Substitutions in a minibinder designed against a Microvirga DUF6894 protein

A tryptophan, carried on a strand among aliphatic side chains and acidic loops, marked the binding site on the target, a DUF6894 domain-containing protein from Microvirga. The binder was a helical miniprotein of 72 residues. All structures and outcomes described here were computational predictions, with no binding measured in the laboratory.

Target sequence: MRCFFHLVSTHESILDDTGIEFADLAAMQHEAARAIYELRQDDHNYEANWRDWQLNVVDEAGTLLMSVRLDMPPA

Starting binder sequence: SSSFDSEETIERLQNILNEVKNGDMGPSVILAYKLLFRIYYRAFIQKSDDDDIKELAEKLKKEVEEVAKEKQ

The two are predicted to dock like this:
Amino acid sequence: MRCFFHLVSTHESILDDTGIEFADLAAMQHEAARAIYELRQDDHNYEANWRDWQLNVVDEAGTLLMSVRLDMPPA
Amino acid sequence: SSSFDSEETIERLQNILNEVKNGDMGPSVILAYKLLFRIYYRAFIQKSDDDDIKELAEKLKKEVEEVAKEKQ
């Protein structure tokens, strides 16, 4: 399944027009969560710097597969 | 496509690096580009079985992190 990773905020967006092929939804969710986790470990100011940013992942049909607030730590 | 996605993905990673390197952007946009880079990097490393291309991707990952840190 091809997934598109849009990064959006209240003022601007970085739209993904290429997409990445994944075996299934769980594989995509795992890779996205892992990437977010790794960035948070490297950039201690992520809560302030990612304020109002979110990752929206959609398929080719535009169906929302995943939406994550980037300034919120995991549970 | 009939060709490997490796060339397209490496070009994508290079383009993101160039945006961070050359752009006049704030910390939030830099961090957003770093995340997009990391997602493409991780997906590429899983799929590729070419050690030279993997090494290039790892070099690009290190470079984007260094450039982003210098701009912050």
């Amino acid at each position: 399944m091809r997934c598109f990773f849009h990064l959006v905020s209240t003022h601007e967006s970085i739209l993904d027009d290429t997409g990445i092929e994944f075996a299934d939804l769980a594989a995509m969710q795992h890779e996205a969560a892992r990437a977010i986790y790794e960035l948070r470990q490297d950039d201690h100011n992520y809560e302030a710097n990612w304020r109002d940013w979110q990752l929206n992942v959609v398929d080719e049909a535009g169906t929302l597969l995943m939406s994550v607030r980037l300034d919120m730590p995991p549970a | 496509s009939s060709s490997f996605d490796s060339e397209e993905t490496i070009e994508r990673l290079q383009n993101i690096l160039n945006e961070v390197k050359n752009g006049d952007m704030g910390p939030s946009v830099i961090l957003a580009y770093k995340l997009l880079f990391r997602i493409y990097y991780r997906a590429f490393i899983q799929k590729s079985d070419d050690d030279d291309i993997k090494e290039l991707a790892e070099k690009l990952k290190k470079e984007v992190e260094e450039v982003a840190k210098e701009k912050q």

The binder docked mainly through its second helix. Its Leu31, Ala32, Leu35 and Ile39 lay against a hydrophobic surface that included target Phe5, Leu7, Trp50, Trp53 and Leu70. Binder Tyr40 hydrogen-bonded to target Asp16 and the Gly19 backbone, while binder Arg38 and Arg42 paired with acidic target residues. Each variant was compared with the best design up to that point, called the reference, initially the starting binder. All substitutions were in the binder.

L36F, in the second helix, was predicted to impair binding severely. The leucine had only grazed target Phe5, Leu7 and Ile14, and the phenylalanine merely brushed Asp16 instead. Binder Ala32 also lost target Trp53, and binder Leu31 lost Asp43 and Tyr46, despite some new packing elsewhere. The rigid ring may have fitted poorly here and unsettled its neighbours.

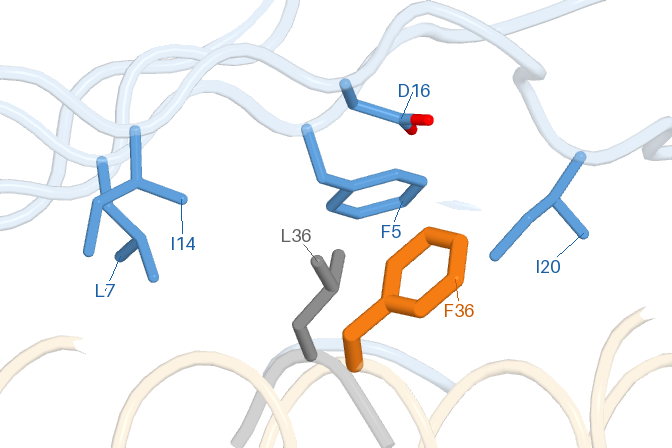
L36F near target Phe5, Leu7, Ile14 and Asp16, with the old side chain in gray, the new one in orange and target residues in blue. Dashes in these pictures mark polar contacts in a single prediction; the discussion ignores those that don't recur across predictions.

The variant combining Y33W, L36W and Y40H ranked far lower. Binder Trp33 kept the contact with target Ile14, and binder Trp36 lay against Asp16. Binder His40 still hydrogen-bonded to target Asp16 but lacked the tyrosine's bond to the Gly19 backbone. That loss and another ring at position 36 were both plausible causes.

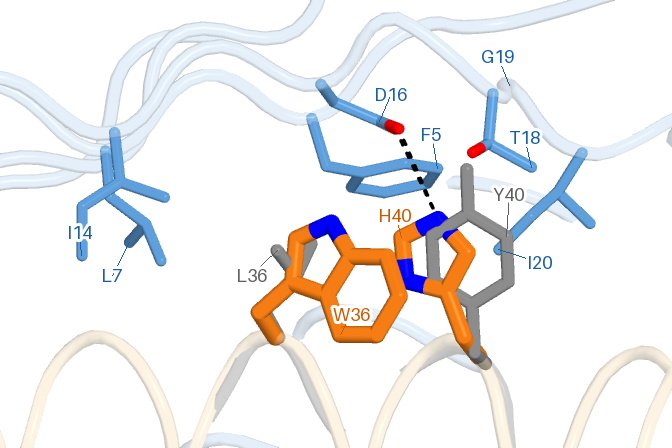
Y40H and L36W with target Asp16, Thr18, Gly19 and Ile20.

With P27T, I39Y and E65Y, the modelled interface deteriorated sharply, and no reliable docking was found. Binder Pro27 had been marginal to the site, and Glu65, in the third helix, had sat near the like charge of target Asp42. Binder Ile39, however, had rested on target Phe5 and Leu55, where a larger ring bearing a hydroxyl may have been hard to accommodate.

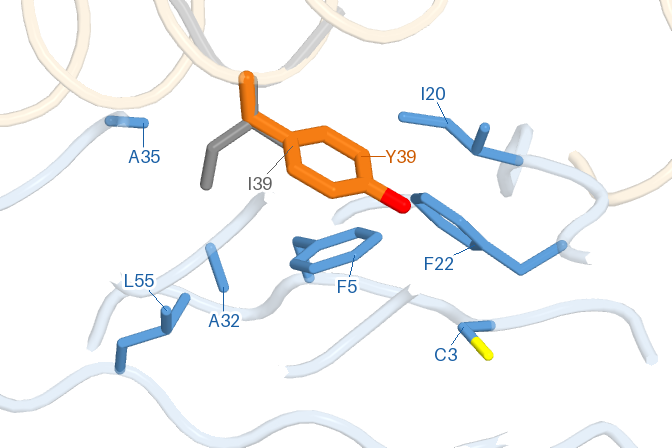
I39Y, laid onto the earlier design's pose, near target Phe5, Ile20 and Leu55.

E8Q, V29Y and K34F together underperformed in silico by a wide margin. Binder Gln8 stayed peripheral, and Tyr29 added target Ile14 and Trp53 to the valine's contact with Glu12. Binder Phe34 gave up the lysine's salt bridge to target Asp43 and most of its packing on Leu39, which may have outweighed the added aromatic contact.

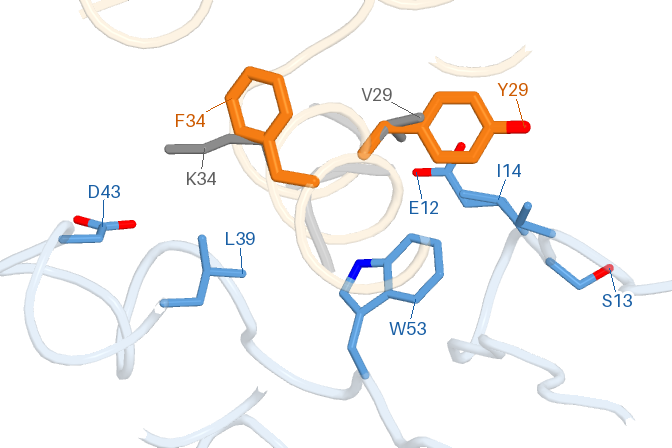
V29Y and K34F with target Glu12, Ile14, Leu39, Asp43 and Trp53.

A variant carrying A32F, L35M and I39H was predicted to bind much worse. It docked differently: binder Phe32 left the alanine's partners, target Leu7 and Trp53, for Glu38, Leu39 and Asp42, while binder His39 moved from Phe5 and Leu55 to Asn49, Trp50 and Trp53. Binder Met35 kept only target Leu70 of the leucine's partners. Reshaping three central hydrophobic positions at once apparently spoiled the original fit.

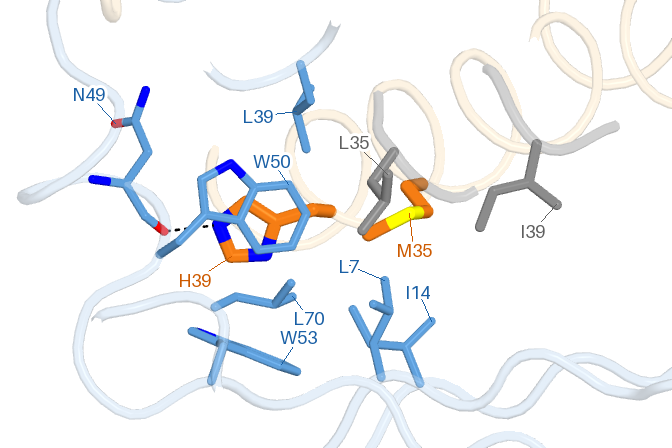
L35M and I39H with target Leu7, Leu39, Asn49, Trp50, Trp53 and Leu70.

E8V left the ranking essentially unchanged and was not retained. At this first-helix position, glutamate and valine alike only skimmed target Thr18, so there was little interaction to gain or lose.

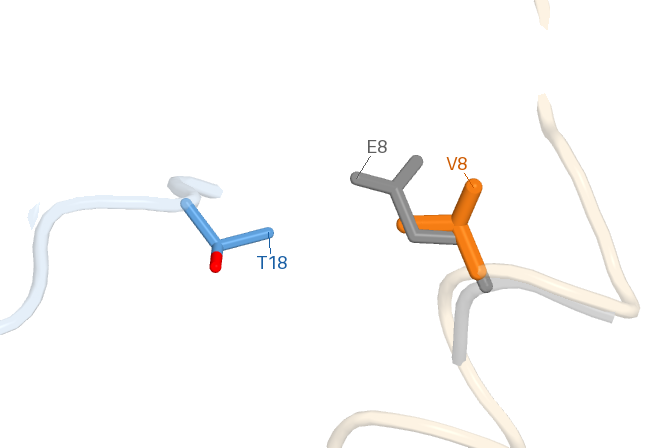
E8V beside target Thr18.

R12M, L31R and L36F jointly ranked far below the reference, and the binder could not be placed with confidence. Binder Arg12 had lain against target Thr18, and Leu31 against Asp43, Tyr46 and Trp50. A charge at position 31 may have suited those aromatic rings poorly, but L36F had already been very damaging alone.

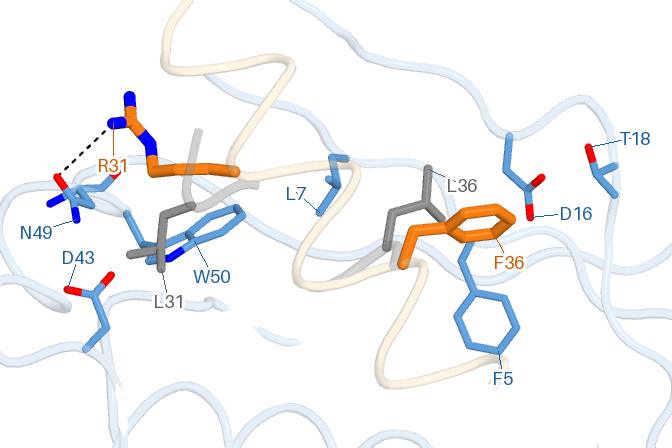
L31R and L36F near target Phe5, Leu7, Asp16, Asp43 and Trp50.

A32M outperformed the reference in silico and replaced it. The alanine, in the second helix, had reached target Leu7 and Trp53. The methionine kept both and extended to Ile14, Trp50 and Leu70, although binder Ser28 lost target Trp53 and binder Ile39 lost Leu55. A long, flexible, nonpolar side chain probably filled hydrophobic space that the methyl group had left empty. The phenylalanine tried earlier had not occupied this space, though it had come with other substitutions.

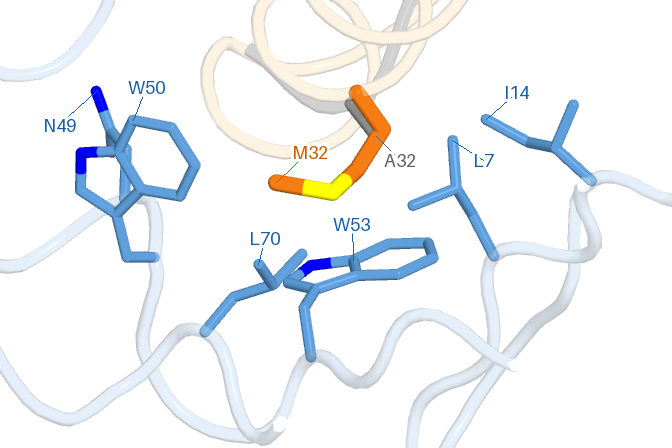
A32M among target Leu7, Ile14, Trp50, Trp53 and Leu70.

Adding S2K, R12Q and Q46A was predicted to improve binding, and all three were carried forward. In the reference, binder Arg12 had formed a salt bridge with target Asp16. Gln12 hydrogen-bonded to both Asp16 and Thr18 instead, as suits an amide able to donate and accept such bonds. Binder Ala46 gave up most of the glutamine's contact with target Glu31, and position 2 had no stable partner before or after. Gln12 offered the most visible explanation, but was not tested alone.

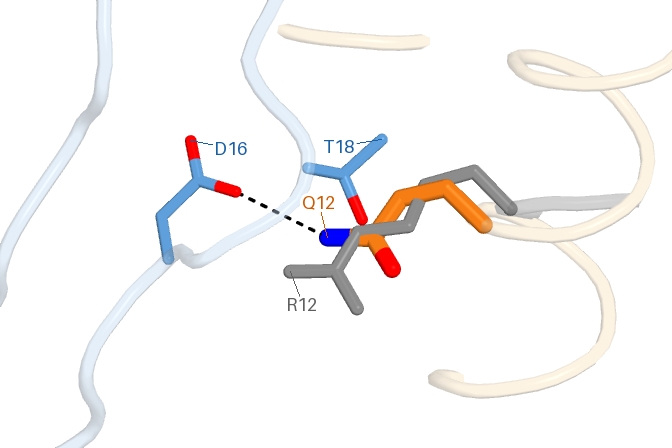
R12Q with target Asp16 and Thr18.

The next variant, with S3P, F44I and D49K, ranked higher and became the reference. Binder positions 3 and 49 lay in loops without lasting target contacts, and Ile44 lost the phenylalanine's faint touch on target Ile20. Elsewhere, binder Lys2 met target Glu21 and binder Val29 met Trp53, while Gln12 lost its hydrogen bond to target Thr18. These contacts did not clearly explain the gain.

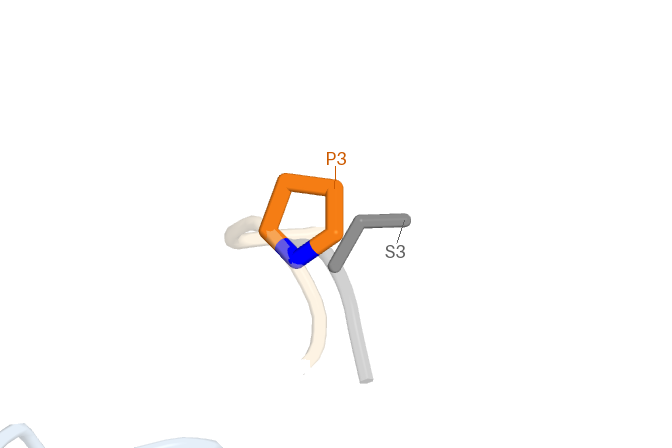
S3P, with no target residue close enough to be drawn.

Y33F, Y40F and A43I were together predicted to weaken binding greatly, leaving no dependable pose. Binder Tyr33 had rested on target Ile14, and Ala43 on Ile20. Phenylalanine at position 40 lacked the hydroxyl for hydrogen bonding to target Asp16 and the Gly19 backbone, a likely cost, although crowding by binder Ile43 could also have contributed.

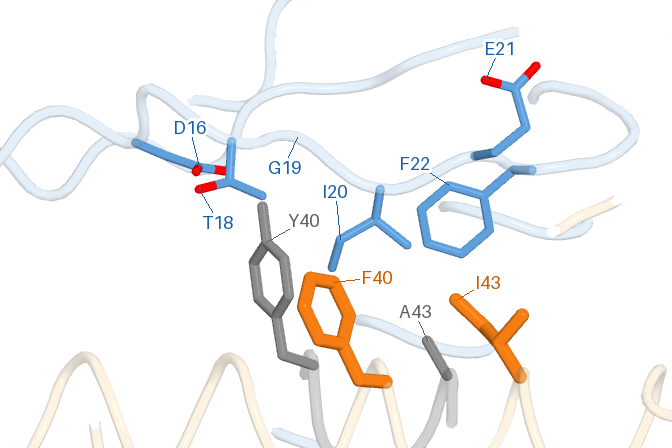
Y40F and A43I near target Asp16, Thr18, Gly19, Ile20 and Phe22.

K69E ranked about level with the reference, which was kept. The lysine, in the third helix, had scarcely reached target His44, and the glutamate had no persistent partner, consistent with charge mattering little at this edge.

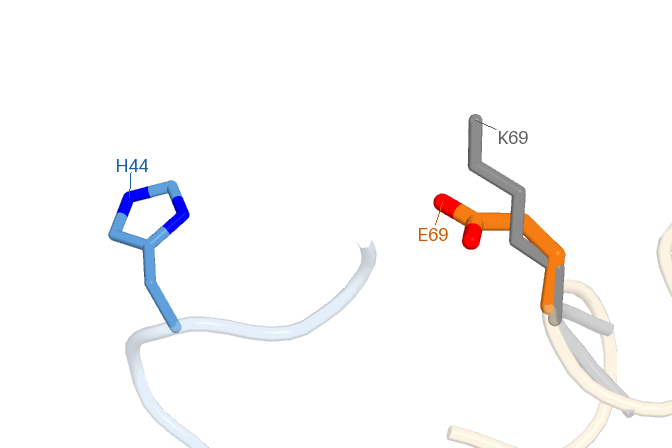
K69E near target His44.

When Q12S, S28N and L35M were combined, the modelled interface deteriorated markedly. Binder Ser12 hydrogen-bonded to target Thr18 in place of Asp16, and binder Asn28 gained a bond to the Asn49 backbone. Binder Met35 kept the leucine's partners, target Ala35, Ile36, Leu39 and Leu70, and added Leu7 and Leu55. Meanwhile, binder Pro27, Val29 and Leu31 lost packing. More contacts at the substituted positions thus did not mean a better predicted fit, and the cause remained unclear.

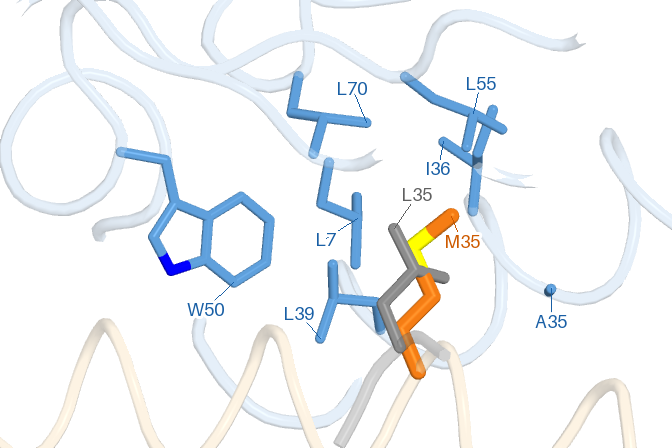
L35M among target Leu7, Ala35, Ile36, Leu39, Leu55 and Leu70.

F4I, S28D and Y40W as a set ranked much lower. The pose shifted, and binder Ile4 lost the phenylalanine's slight contact with target Ile20. Binder Asp28 sat near target Glu12, a probable repulsion, where the serine had rested on Asn49. Binder Trp40 still lay on target Asp16 and Ile20 but made none of the tyrosine's hydrogen bonds, suggesting that an aromatic ring was not enough there.

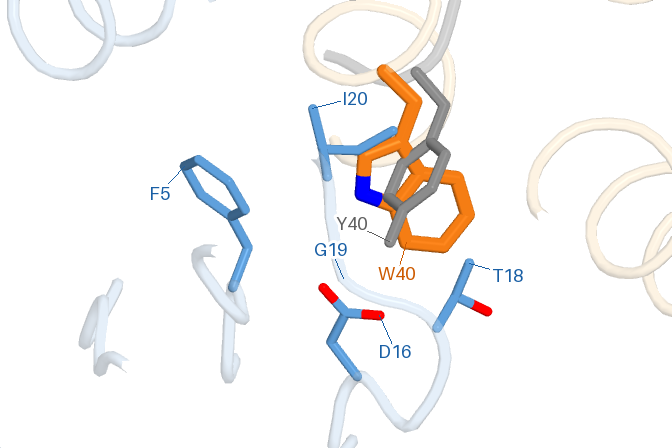
Y40W with target Asp16, Thr18, Gly19 and Ile20.

The combination of E8Y, S28H and Y33W underperformed heavily in silico and gave no trustworthy complex. Binder Glu8 had by this stage formed a salt bridge with target Arg2, which tyrosine could not replace. The other substitutions enlarged side chains that had lain against target Asn49 and Ile14. Lost charge pairing or crowding might have been responsible.

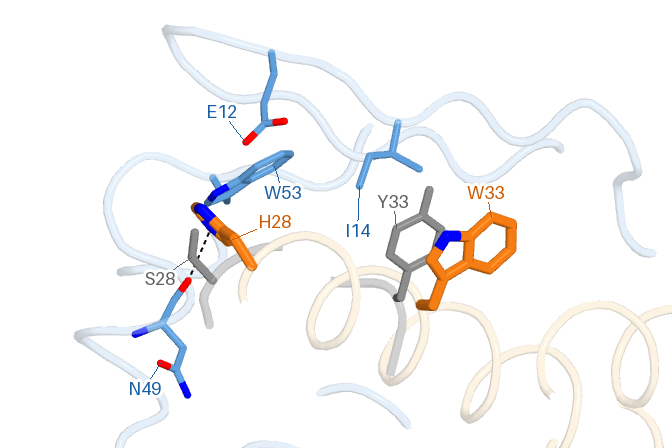
S28H and Y33W near target Glu12, Ile14, Asn49 and Trp53.

F4I with R38A and R42T was predicted to bind worse. Binder position 4 remained marginal. Binder Arg38 and Arg42 had both paired with target Glu38, Arg42 also with Glu31, and both had packed on Ala35. The short, neutral replacements only grazed this target helix. The lost salt bridges and packing probably outweighed any relief from removing binder Arg42 from the vicinity of target Arg34.

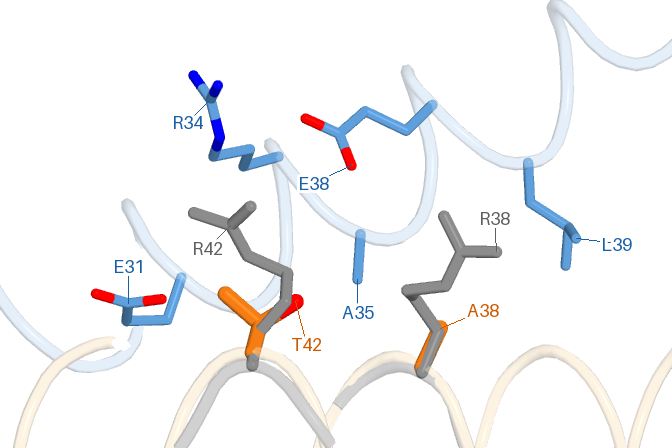
R42T and R38A facing target Glu31, Arg34, Ala35 and Glu38.

L31F, L36E and A43M together were predicted to impair binding substantially. In a shifted pose, binder Phe31 kept target Trp50 but exchanged Asn45 and Asn49 for Leu7, Leu39, Tyr46 and Leu70, and binder Met43 moved from Ile20 to Phe22. Binder Glu36 placed a negative charge beside target Asp16, where the leucine had packed, and binder Gln12 lost its bond to that aspartate. Repulsion and added bulk may both have displaced the helix.

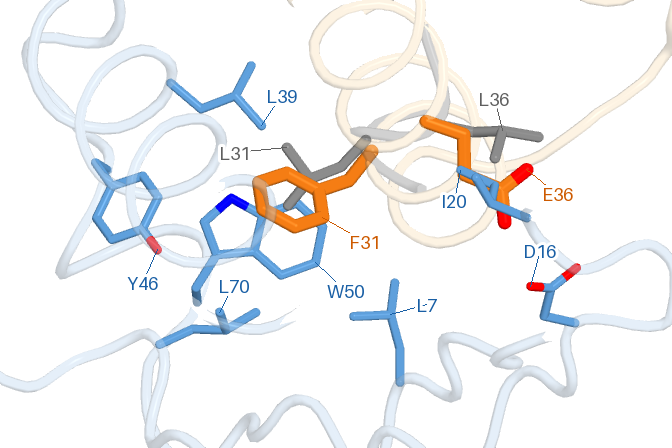
L31F and L36E, with the old binder laid onto the new pose, near target Leu7, Asp16, Ile20, Tyr46 and Trp50.

I10L made no appreciable difference to predicted binding and was not kept. Neither side chain at this first-helix position made a lasting contact with the target, and the exchange preserved size and hydrophobicity.

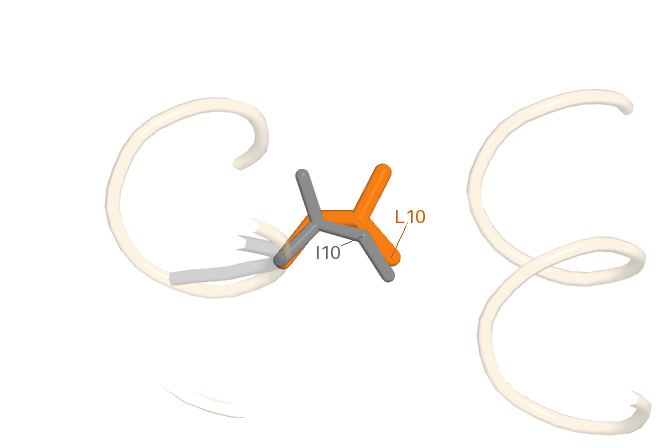
I10L, with no target residue near enough to be shown.

E8S, L31Y and L35D in combination ranked far lower, with no credible docking. Binder Ser8 removed the charge that had paired with target Arg2, and binder Tyr31 added bulk beside Asn45, Asn49 and Trp50. Binder Asp35 put a carboxylate where leucine had sat among target Ala35, Ile36, Leu39 and Leu70. Burying that charge was probably costly, though its effect was not isolated.

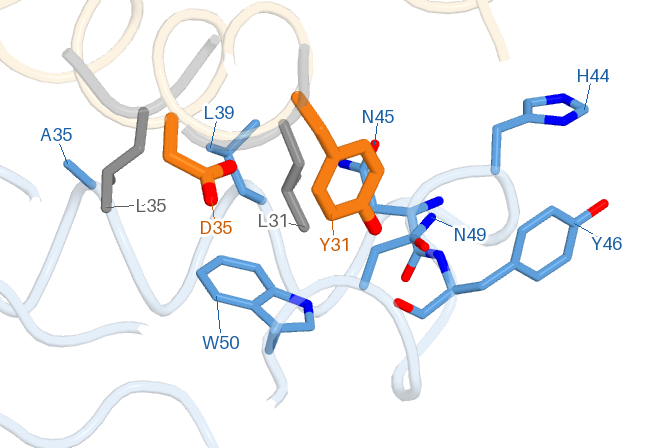
L35D and L31Y, laid onto the earlier design's pose, near target Ala35, Leu39, Asn45, Asn49 and Trp50.

The best design overall carried S2K, S3P, R12Q, A32M, F44I, Q46A and D49K. It ranked far above the starting binder, and its interface was modelled with confidence.

Final binder sequence: SKPFDSEETIEQLQNILNEVKNGDMGPSVILMYKLLFRIYYRAIIAKSKDDDIKELAEKLKKEVEEVAKEKQ

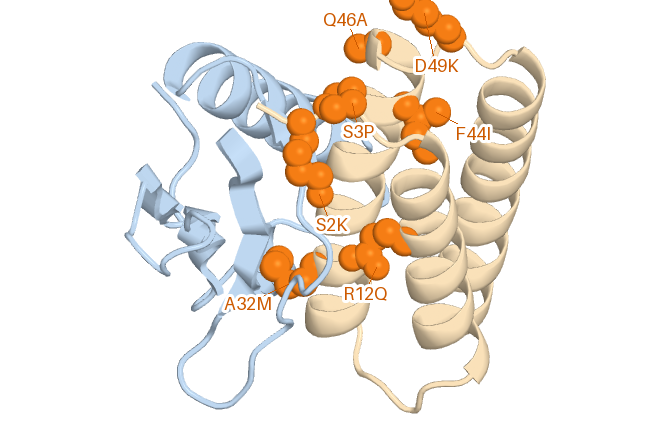
The final complex, with the target in pale blue, the binder in pale orange and the side chains that differ from the start as orange spheres.

The predictions favored a helix presenting aliphatic side chains to the target's hydrophobic centre. Methionine at binder position 32, reaching target Leu7, Trp50, Trp53 and Leu70, was the only gain traced to a single substitution. Around it, the favored design kept Leu31 on target Trp50, Leu35 on Ile36, Leu39 and Leu70, Ile39 on Phe5, and Leu36 beside Asp16. Every variant that altered one of these four ranked far lower, although only L36F was tested alone.

At the rim, the predictions favored binder Tyr40 bonding to target Asp16 and the Gly19 backbone, binder Gln12 also bonding to Asp16, and arginines at binder positions 38 and 42 facing target Glu31 and Glu38. Binder Ser28 and Ala43 stayed small. On evidence largely from combined substitutions, the features to avoid were aromatic rings in place of the central aliphatic side chains, buried charge, acidic residues beside target Glu12 or Asp16, and loss of the Tyr40 hydroxyl.